Researcher: The target is an ATPase from Bacillota: MNNRNETRYFQVALTTLDENVLARELRPLKEIRDSYPKYLLTMDTFNKDANYDGIQKKNILDWLLEKD

The starting nanobody, numbered sequentially along its chain, is: EVQLVESGGGLVQPGGSLRLSCAASGRTDSLAIMAWFRQAPGQEREFVAGINLGGDKTLYADSVRGRFTNSRDNSKNTLYLQMNSLRAEDTAVYYCAALPRQATAKSPVRGVFGYWGQGTLVTVSS

Predicted structure:
Amino acid sequence: MNNRNETRYFQVALTTLDENVLARELRPLKEIRDSYPKYLLTMDTFNKDANYDGIQKKNILDWLLEKD
Amino acid sequence: EVQLVESGGGLVQPGGSLRLSCAASGRTDSLAIMAWFRQAPGQEREFVAGINLGGDKTLYADSVRGRFTNSRDNSKNTLYLQMNSLRAEDTAVYYCAALPRQATAKSPVRGVFGYWGQGTLVTVSS
Repeated sequence: MNNRNETRYFQVALTTLDENVLARELRPLKEIRDSYPKYLLTMDTFNKDANYDGIQKKNILDWLLEKD
Repeated sequence: EVQLVESGGGLVQPGGSLRLSCAASGRTDSLAIMAWFRQAPGQEREFVAGINLGGDKTLYADSVRGRFTNSRDNSKNTLYLQMNSLRAEDTAVYYCAALPRQATAKSPVRGVFGYWGQGTLVTVSS
């Protein structure tokens, strides 16, 4: 069965230190109006694990090392 | 569109070294990360190493840290994986993958990597 995996949406940002960059990176995810999980993947550790109105920030390495 | 082509796989003795290459072509300026994954028989594909396109951030799975080095040649859009001190457990098909900077798509866990090569086999055996 090739559809066991849950639907998830991702936006990738190198950093979120700049508020304008953060807003731009969040916009595509905010435009999705379903309840599936939405993640902002970053390479920085600034505000680790922050949540922006249900969009969960994740460090890319932490995410890639999680087991399925 | 981006195309990824791996090369450099082969048979190597334990303790040996091998360098994998991944040539990227197409719209490579739209990528955020290039990475290596590997898949051993009967196992799920696992992350090995990644690097951002600026080249100043590298990511390694703990199992390969200190033995593998990820690097890239920006003039050739080529990602390299230098594998040293190889062990039998490193035997796998190695895949090059690329993560778009803005990729909002439905995916399994590894599916955010929108581009994949076809793989190159590395066998570590006496």

Modeller: All structures and binding changes here are computational predictions, not observations.

Researcher: How does I33V/R101Y affect complex formation?

Modeller: It is predicted to leave it about the same. Neither version settles reliably onto the target, so these CDR1 and CDR3 replacements have no contacts to interpret. The starting design remains the parent sequence.

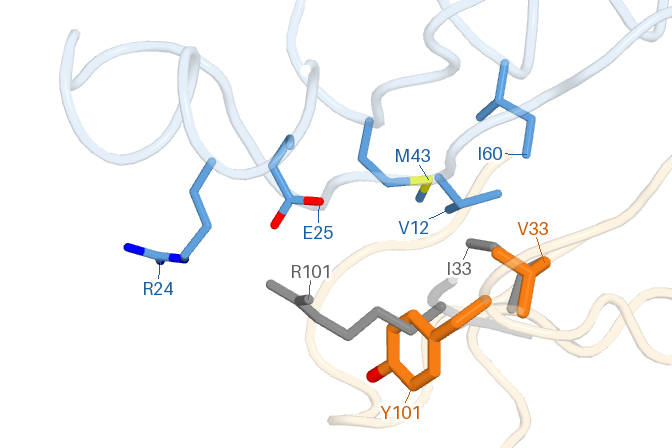
I33V/R101Y near target V12, E25, M43 and I60, with old side chains gray, new ones orange and target residues blue. In every panel, a dashed line is a polar contact in that particular model; the text goes by what most predictions agree on, which may be fewer bonds.

Researcher: Is A105F/K106Q worth synthesizing for tighter binding?

Modeller: Probably not; predicted binding looks unchanged. Adding an aromatic ring and removing a positive charge in CDR3 still leaves the binder's placement uncertain.

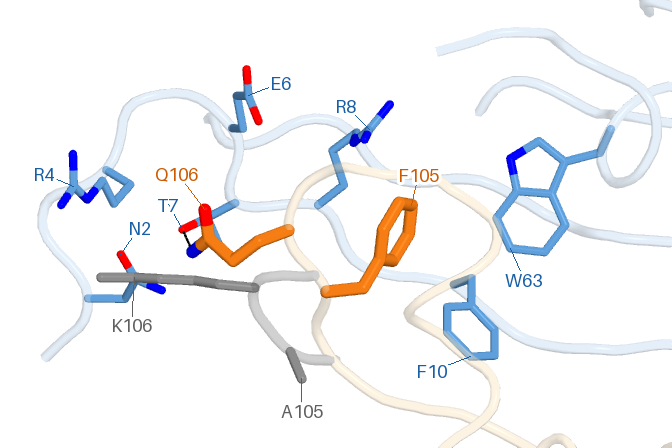
A105F/K106Q near target E6, R8, F10 and W63, with the old binder overlaid on the new pose.

Researcher: Does A105G leave binding intact?

Modeller: Yes, and it improves predicted binding, so it is kept. A defined pose emerges, with a backbone hydrogen bond between binder G105 and the target strand at R8. Glycine's flexibility may let CDR3 pair with that strand where alanine or phenylalanine does not.

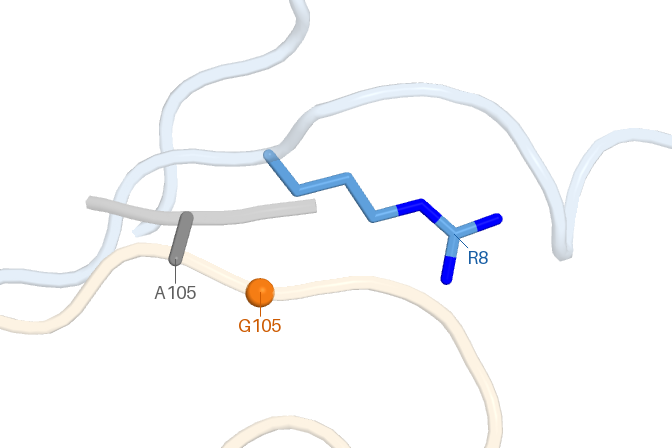
A105G beside target R8, with the old binder overlaid on the new pose.

Researcher: Does L59W outperform this new parent sequence?

Modeller: No, its modelled binding is on par, so leucine stays. In CDR2, leucine rests against target L61, while tryptophan also reaches target M43 and I60. Binder F47 gains contact with target L65, but binder I33 loses M43, so the changes may cancel.

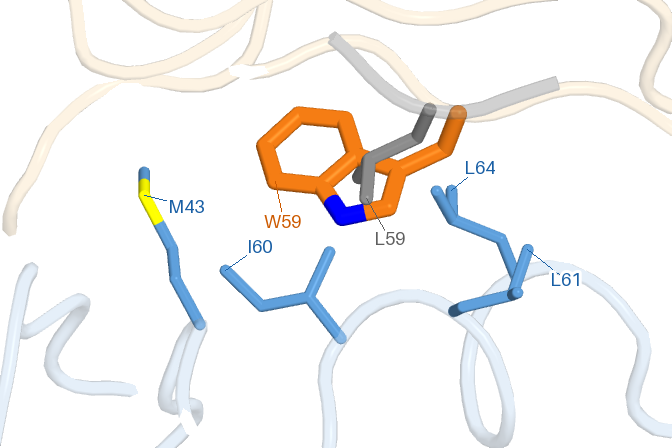
L59W beside target M43, I60, L61 and L64.

Researcher: Is binding stronger or weaker with V109P?

Modeller: Stronger, by prediction, and it is carried forward. Both residues sit against W63 and L64 on a target helix, so the contacts don't explain the gain. Proline may hold CDR3 in a suitable shape.

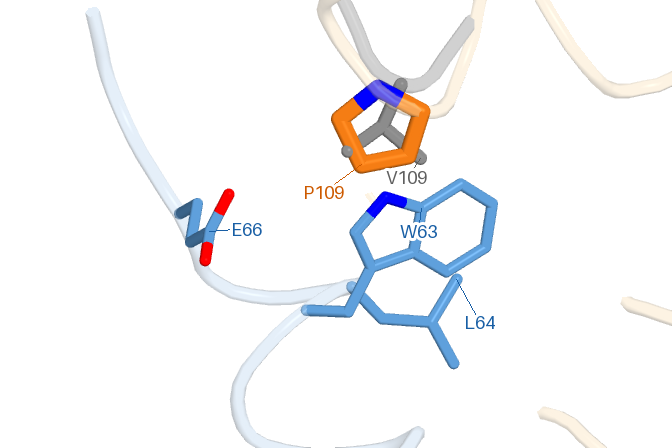
V109P beside target W63, L64 and E66.

Researcher: What does A103S do to complex formation?

Modeller: It is predicted to disfavour it strongly, so alanine stays. This CDR3 position keeps its backbone hydrogen bond to target F10, and binder Q102 even gains a hydrogen bond to target Q11. The contacts leave the loss unexplained, though a hydroxyl may be poorly accommodated beside the paired strands.

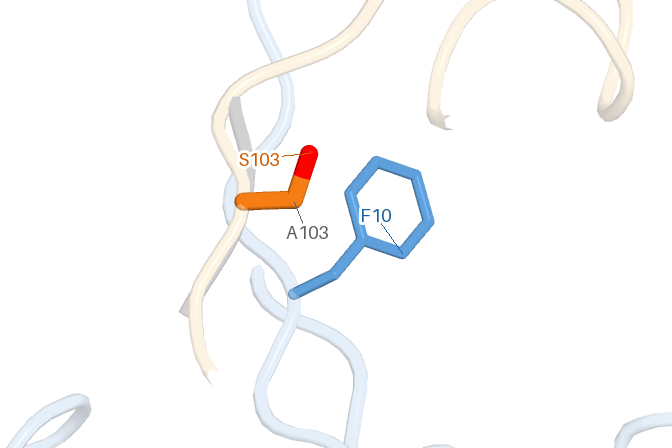
A103S beside target F10.

Researcher: Would P108R be worth making?

Modeller: Likely yes; expected binding improves, and it joins the parent sequence. The CDR3 proline only grazes target D68, whereas arginine forms a salt bridge with target E66. Binder E44 also no longer sits near the like-charged D68. Better charge matching plausibly outweighs binder K106 losing its hydrogen bond to target N5.

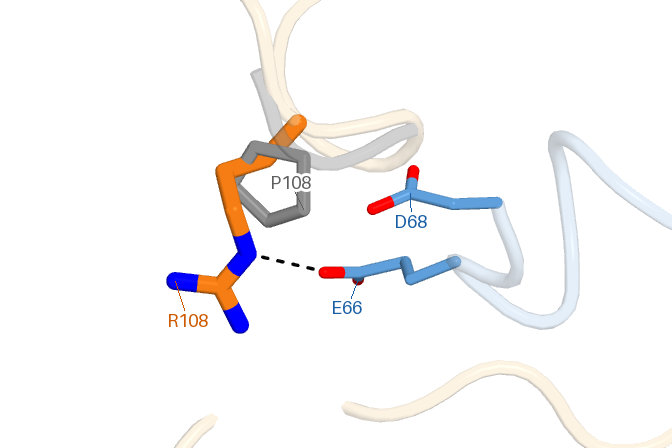
P108R beside target E66 and D68.

Researcher: Does binding survive K106G/S107P?

Modeller: Yes, it is predicted to be essentially untouched, and the pair is not adopted. The original CDR3 residues only brush the target around E6 and R8. Proline settles against E6 while glycine hardly reaches it, suggesting these side chains are peripheral.

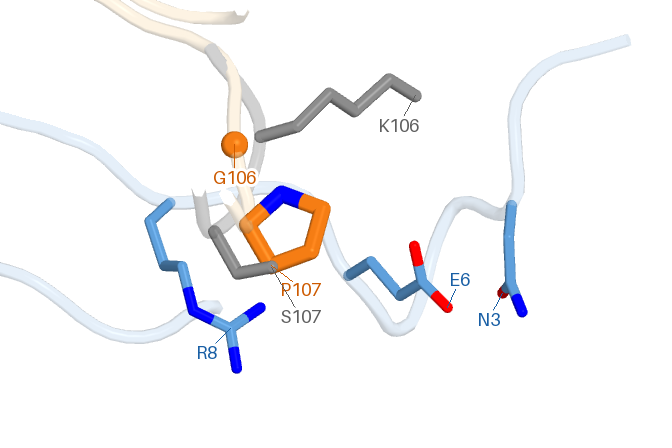
K106G/S107P near target N3, E6 and R8.

Researcher: Is it fair to say P109A outperforms the parent sequence?

Modeller: No, it is predicted to underperform, so proline stays. Alanine still meets target W63 and L64 but loses E66, and binder R108 loses its salt bridge to E66 too. The ring may help position the neighbouring arginine.

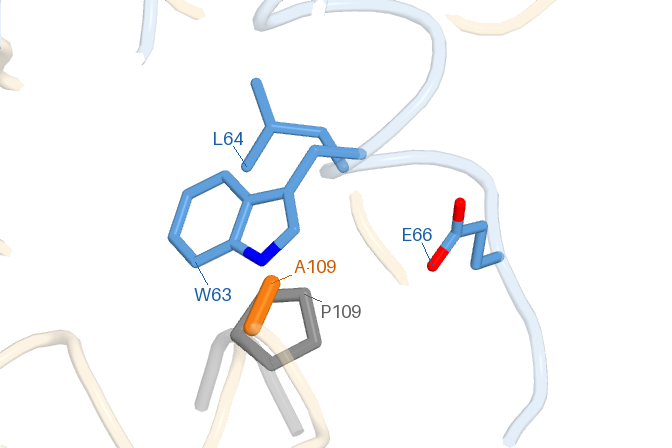
P109A beside target W63, L64 and E66.

Researcher: Stronger or weaker for R101K/P109A?

Modeller: Weaker in the prediction, so neither is kept. Lysine preserves the backbone hydrogen bond to target V12 but lacks arginine's salt bridge to target E25. Alanine again loses target E66, although binder R110 now pairs with it. Since P109A is unfavourable alone, lysine's share is unclear.

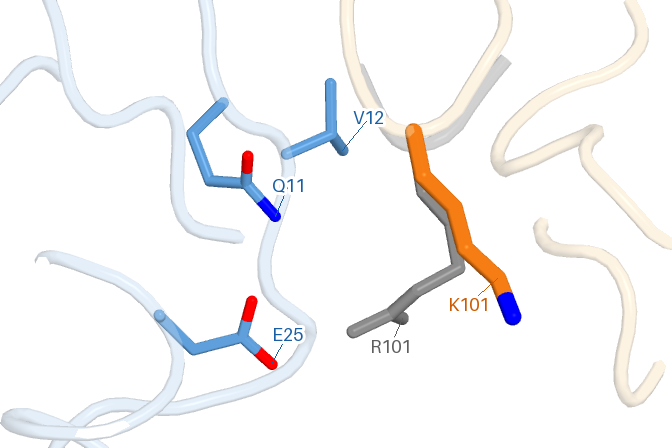
R101K beside target Q11, V12 and E25.

Researcher: How does complex formation respond to N52V/K57V?

Modeller: It is predicted to be favoured, and both CDR2 replacements are kept. Both original residues lie against target M43. Binder V52 adds target I60, while V57 only skims target L14 and M43. Binder I33 also moves from M43 to target V12, which binder L99 leaves. Valines probably suit this hydrophobic patch better than polar side chains, but neither can be credited alone.

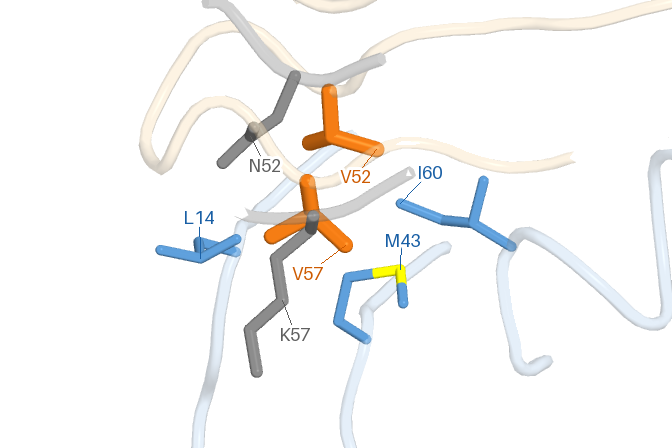
N52V/K57V near target L14, M43 and I60.

Researcher: Does A32G/G54E merit synthesis?

Modeller: Probably, as computed binding improves, and both enter the parent sequence. In CDR1, glycine gives up most of alanine's contact with target V12. In CDR2, glutamate lies along target L14 and hydrogen bonds to its backbone, where glycine scarcely touched. That bond may help, though the pair doesn't isolate it.

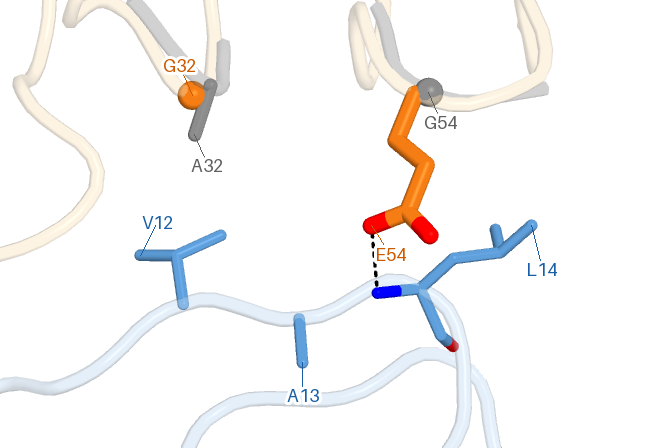
A32G/G54E near target V12, A13 and L14.

Researcher: Is binding preserved with A103E?

Modeller: No, it is predicted to be severely impaired, and the replacement is dropped. Glutamate keeps the backbone bond to target F10 and presses against that residue, but the pose shifts. Binder G105 loses its bond to target R8, and binder Q102 and T104 leave target P28 and Y9, despite a new salt bridge from binder K106 to target D34. Together with serine's result, this suggests position 103 needs a small, nonpolar side chain.

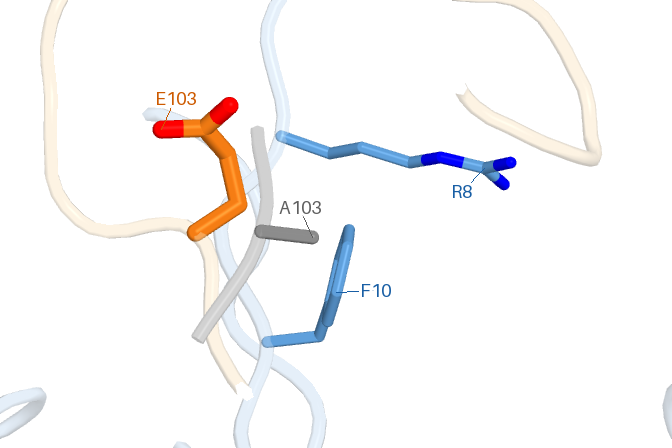
A103E beside target R8 and F10.

Researcher: Does E54Q beat the parent sequence?

Modeller: No, predicted performance is level, so glutamate stays. Glutamine makes the same contact and hydrogen bond with target L14, suggesting the negative charge is dispensable.

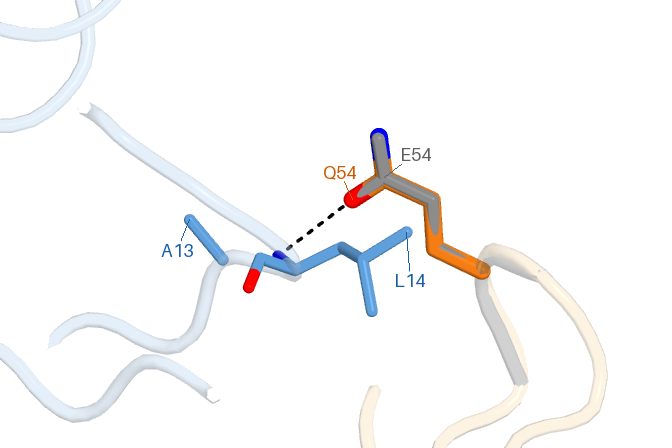
E54Q beside target A13 and L14.

Researcher: Which word fits binding with V112L, stronger or weaker?

Modeller: Weaker, as modelled, so valine stays. Both side chains at this CDR3 position contact target F10 and W63. Binder S107 gains a hydrogen bond to W63, but binder P109 loses target E66, so the extra bulk may displace the loop.

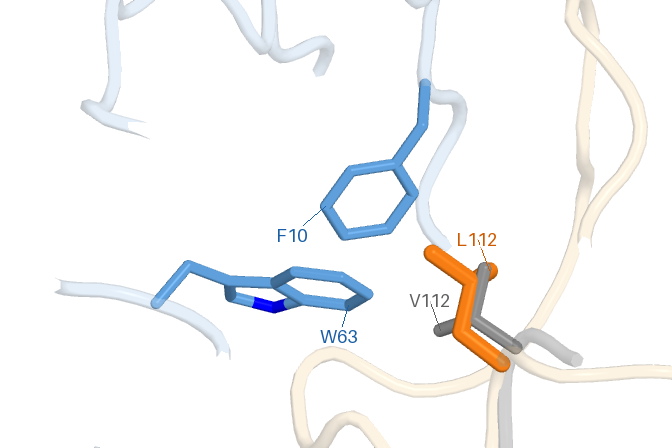
V112L beside target F10 and W63.

Researcher: What is the effect of V112W on complex formation?

Modeller: Formation is predicted to be strongly disfavoured, and valine again stays. Tryptophan reaches target R8 and Y9 as well as F10 and W63. However, binder R108 and P109 both lose target E66, and binder Q102 loses target P28. The large ring seems to pry CDR3 from its other anchors.

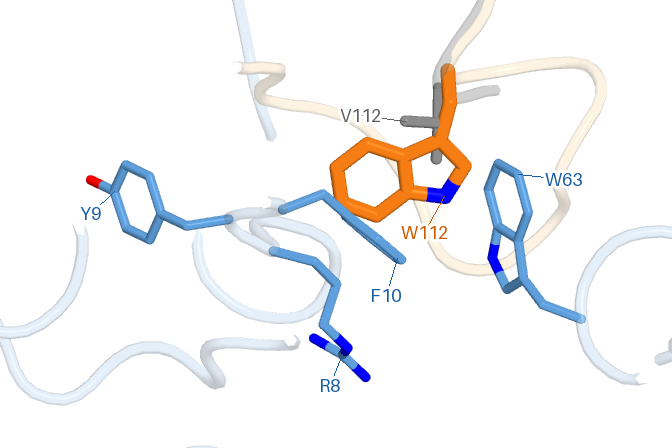
V112W beside target R8, Y9, F10 and W63.

Researcher: Is P109A/V112A worth making for tighter binding?

Modeller: Probably not; expected binding is about unchanged, and the parent sequence stands. Binder A112 retains target F10 and W63, while A109 loses target E66 and binder R110 forms a salt bridge there. The smaller residue at 112 may offset P109A's earlier cost, but the parent sequence has changed since that round.

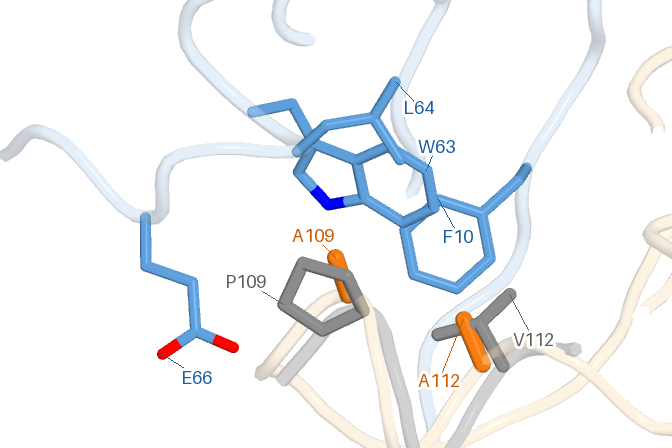
P109A/V112A near target F10, W63, L64 and E66.

Researcher: Does L59W/P109L leave binding intact?

Modeller: No, predicted binding falls sharply, and neither is kept. Tryptophan touches target M43 and L61 as leucine does, but binder L109 retains only target L64, losing W63 and E66. Binder V52 also loses target I60, and binder E54 its hydrogen bond to target L14. L59W is neutral in an earlier round, which points to P109L without proving it.

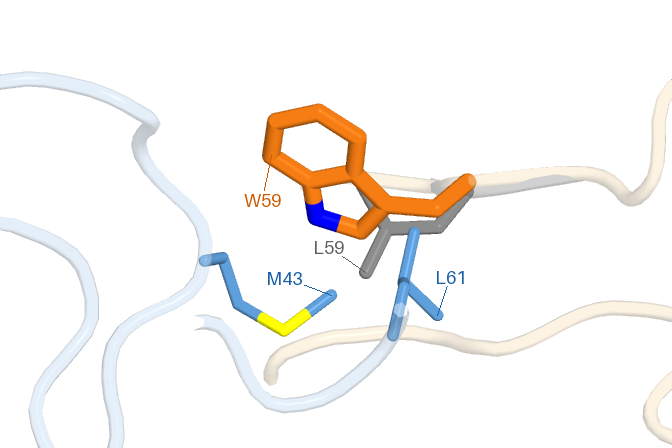
L59W beside target M43 and L61, with the old binder overlaid on the new pose.

Researcher: Which design is best overall?

Modeller: The one carrying A32G/N52V/G54E/K57V/A105G/P108R/V109P, with a confidently modelled interface and far better predicted binding than the start: EVQLVESGGGLVQPGGSLRLSCAASGRTDSLGIMAWFRQAPGQEREFVAGIVLEGDVTLYADSVRGRFTNSRDNSKNTLYLQMNSLRAEDTAVYYCAALPRQATGKSRPRGVFGYWGQGTLVTVSS

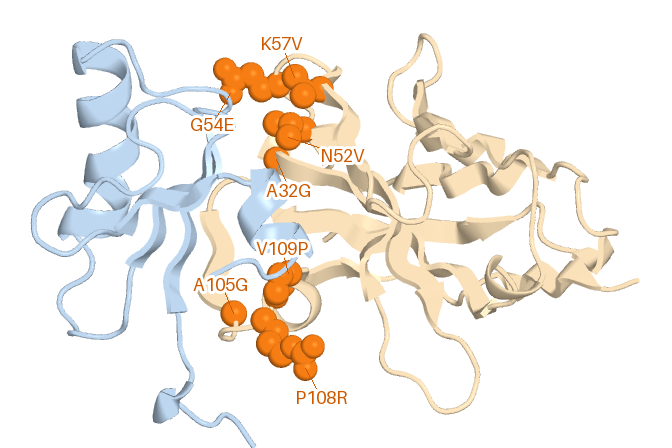
The whole final complex, with the target pale blue, the binder pale orange and side chains differing from the start as orange spheres.

Researcher: What does this target want from a binder?

Modeller: The predictions favour a CDR3 that pairs with the target strand, the backbones of binder R101, A103 and G105 bonding to target V12, F10 and R8. Alanine suits 103 and glycine suits 105. Binder P109, V112, F113 and framework F47 cover the hydrophobic target helix around W63 and L64, while binder R108 supplies a positive partner for target E66. In CDR2, the predictions favour nonpolar V52 and L59 against target M43, I60 and L61, and glutamate or glutamine at 54 to reach the backbone of target L14.

They disfavour polar or larger residues at binder position 103, side chains bulkier than valine at 112 and, in most combinations, losing proline at 109. Extra contact appears to help little when it disturbs the strand pairing or the hold on target E66.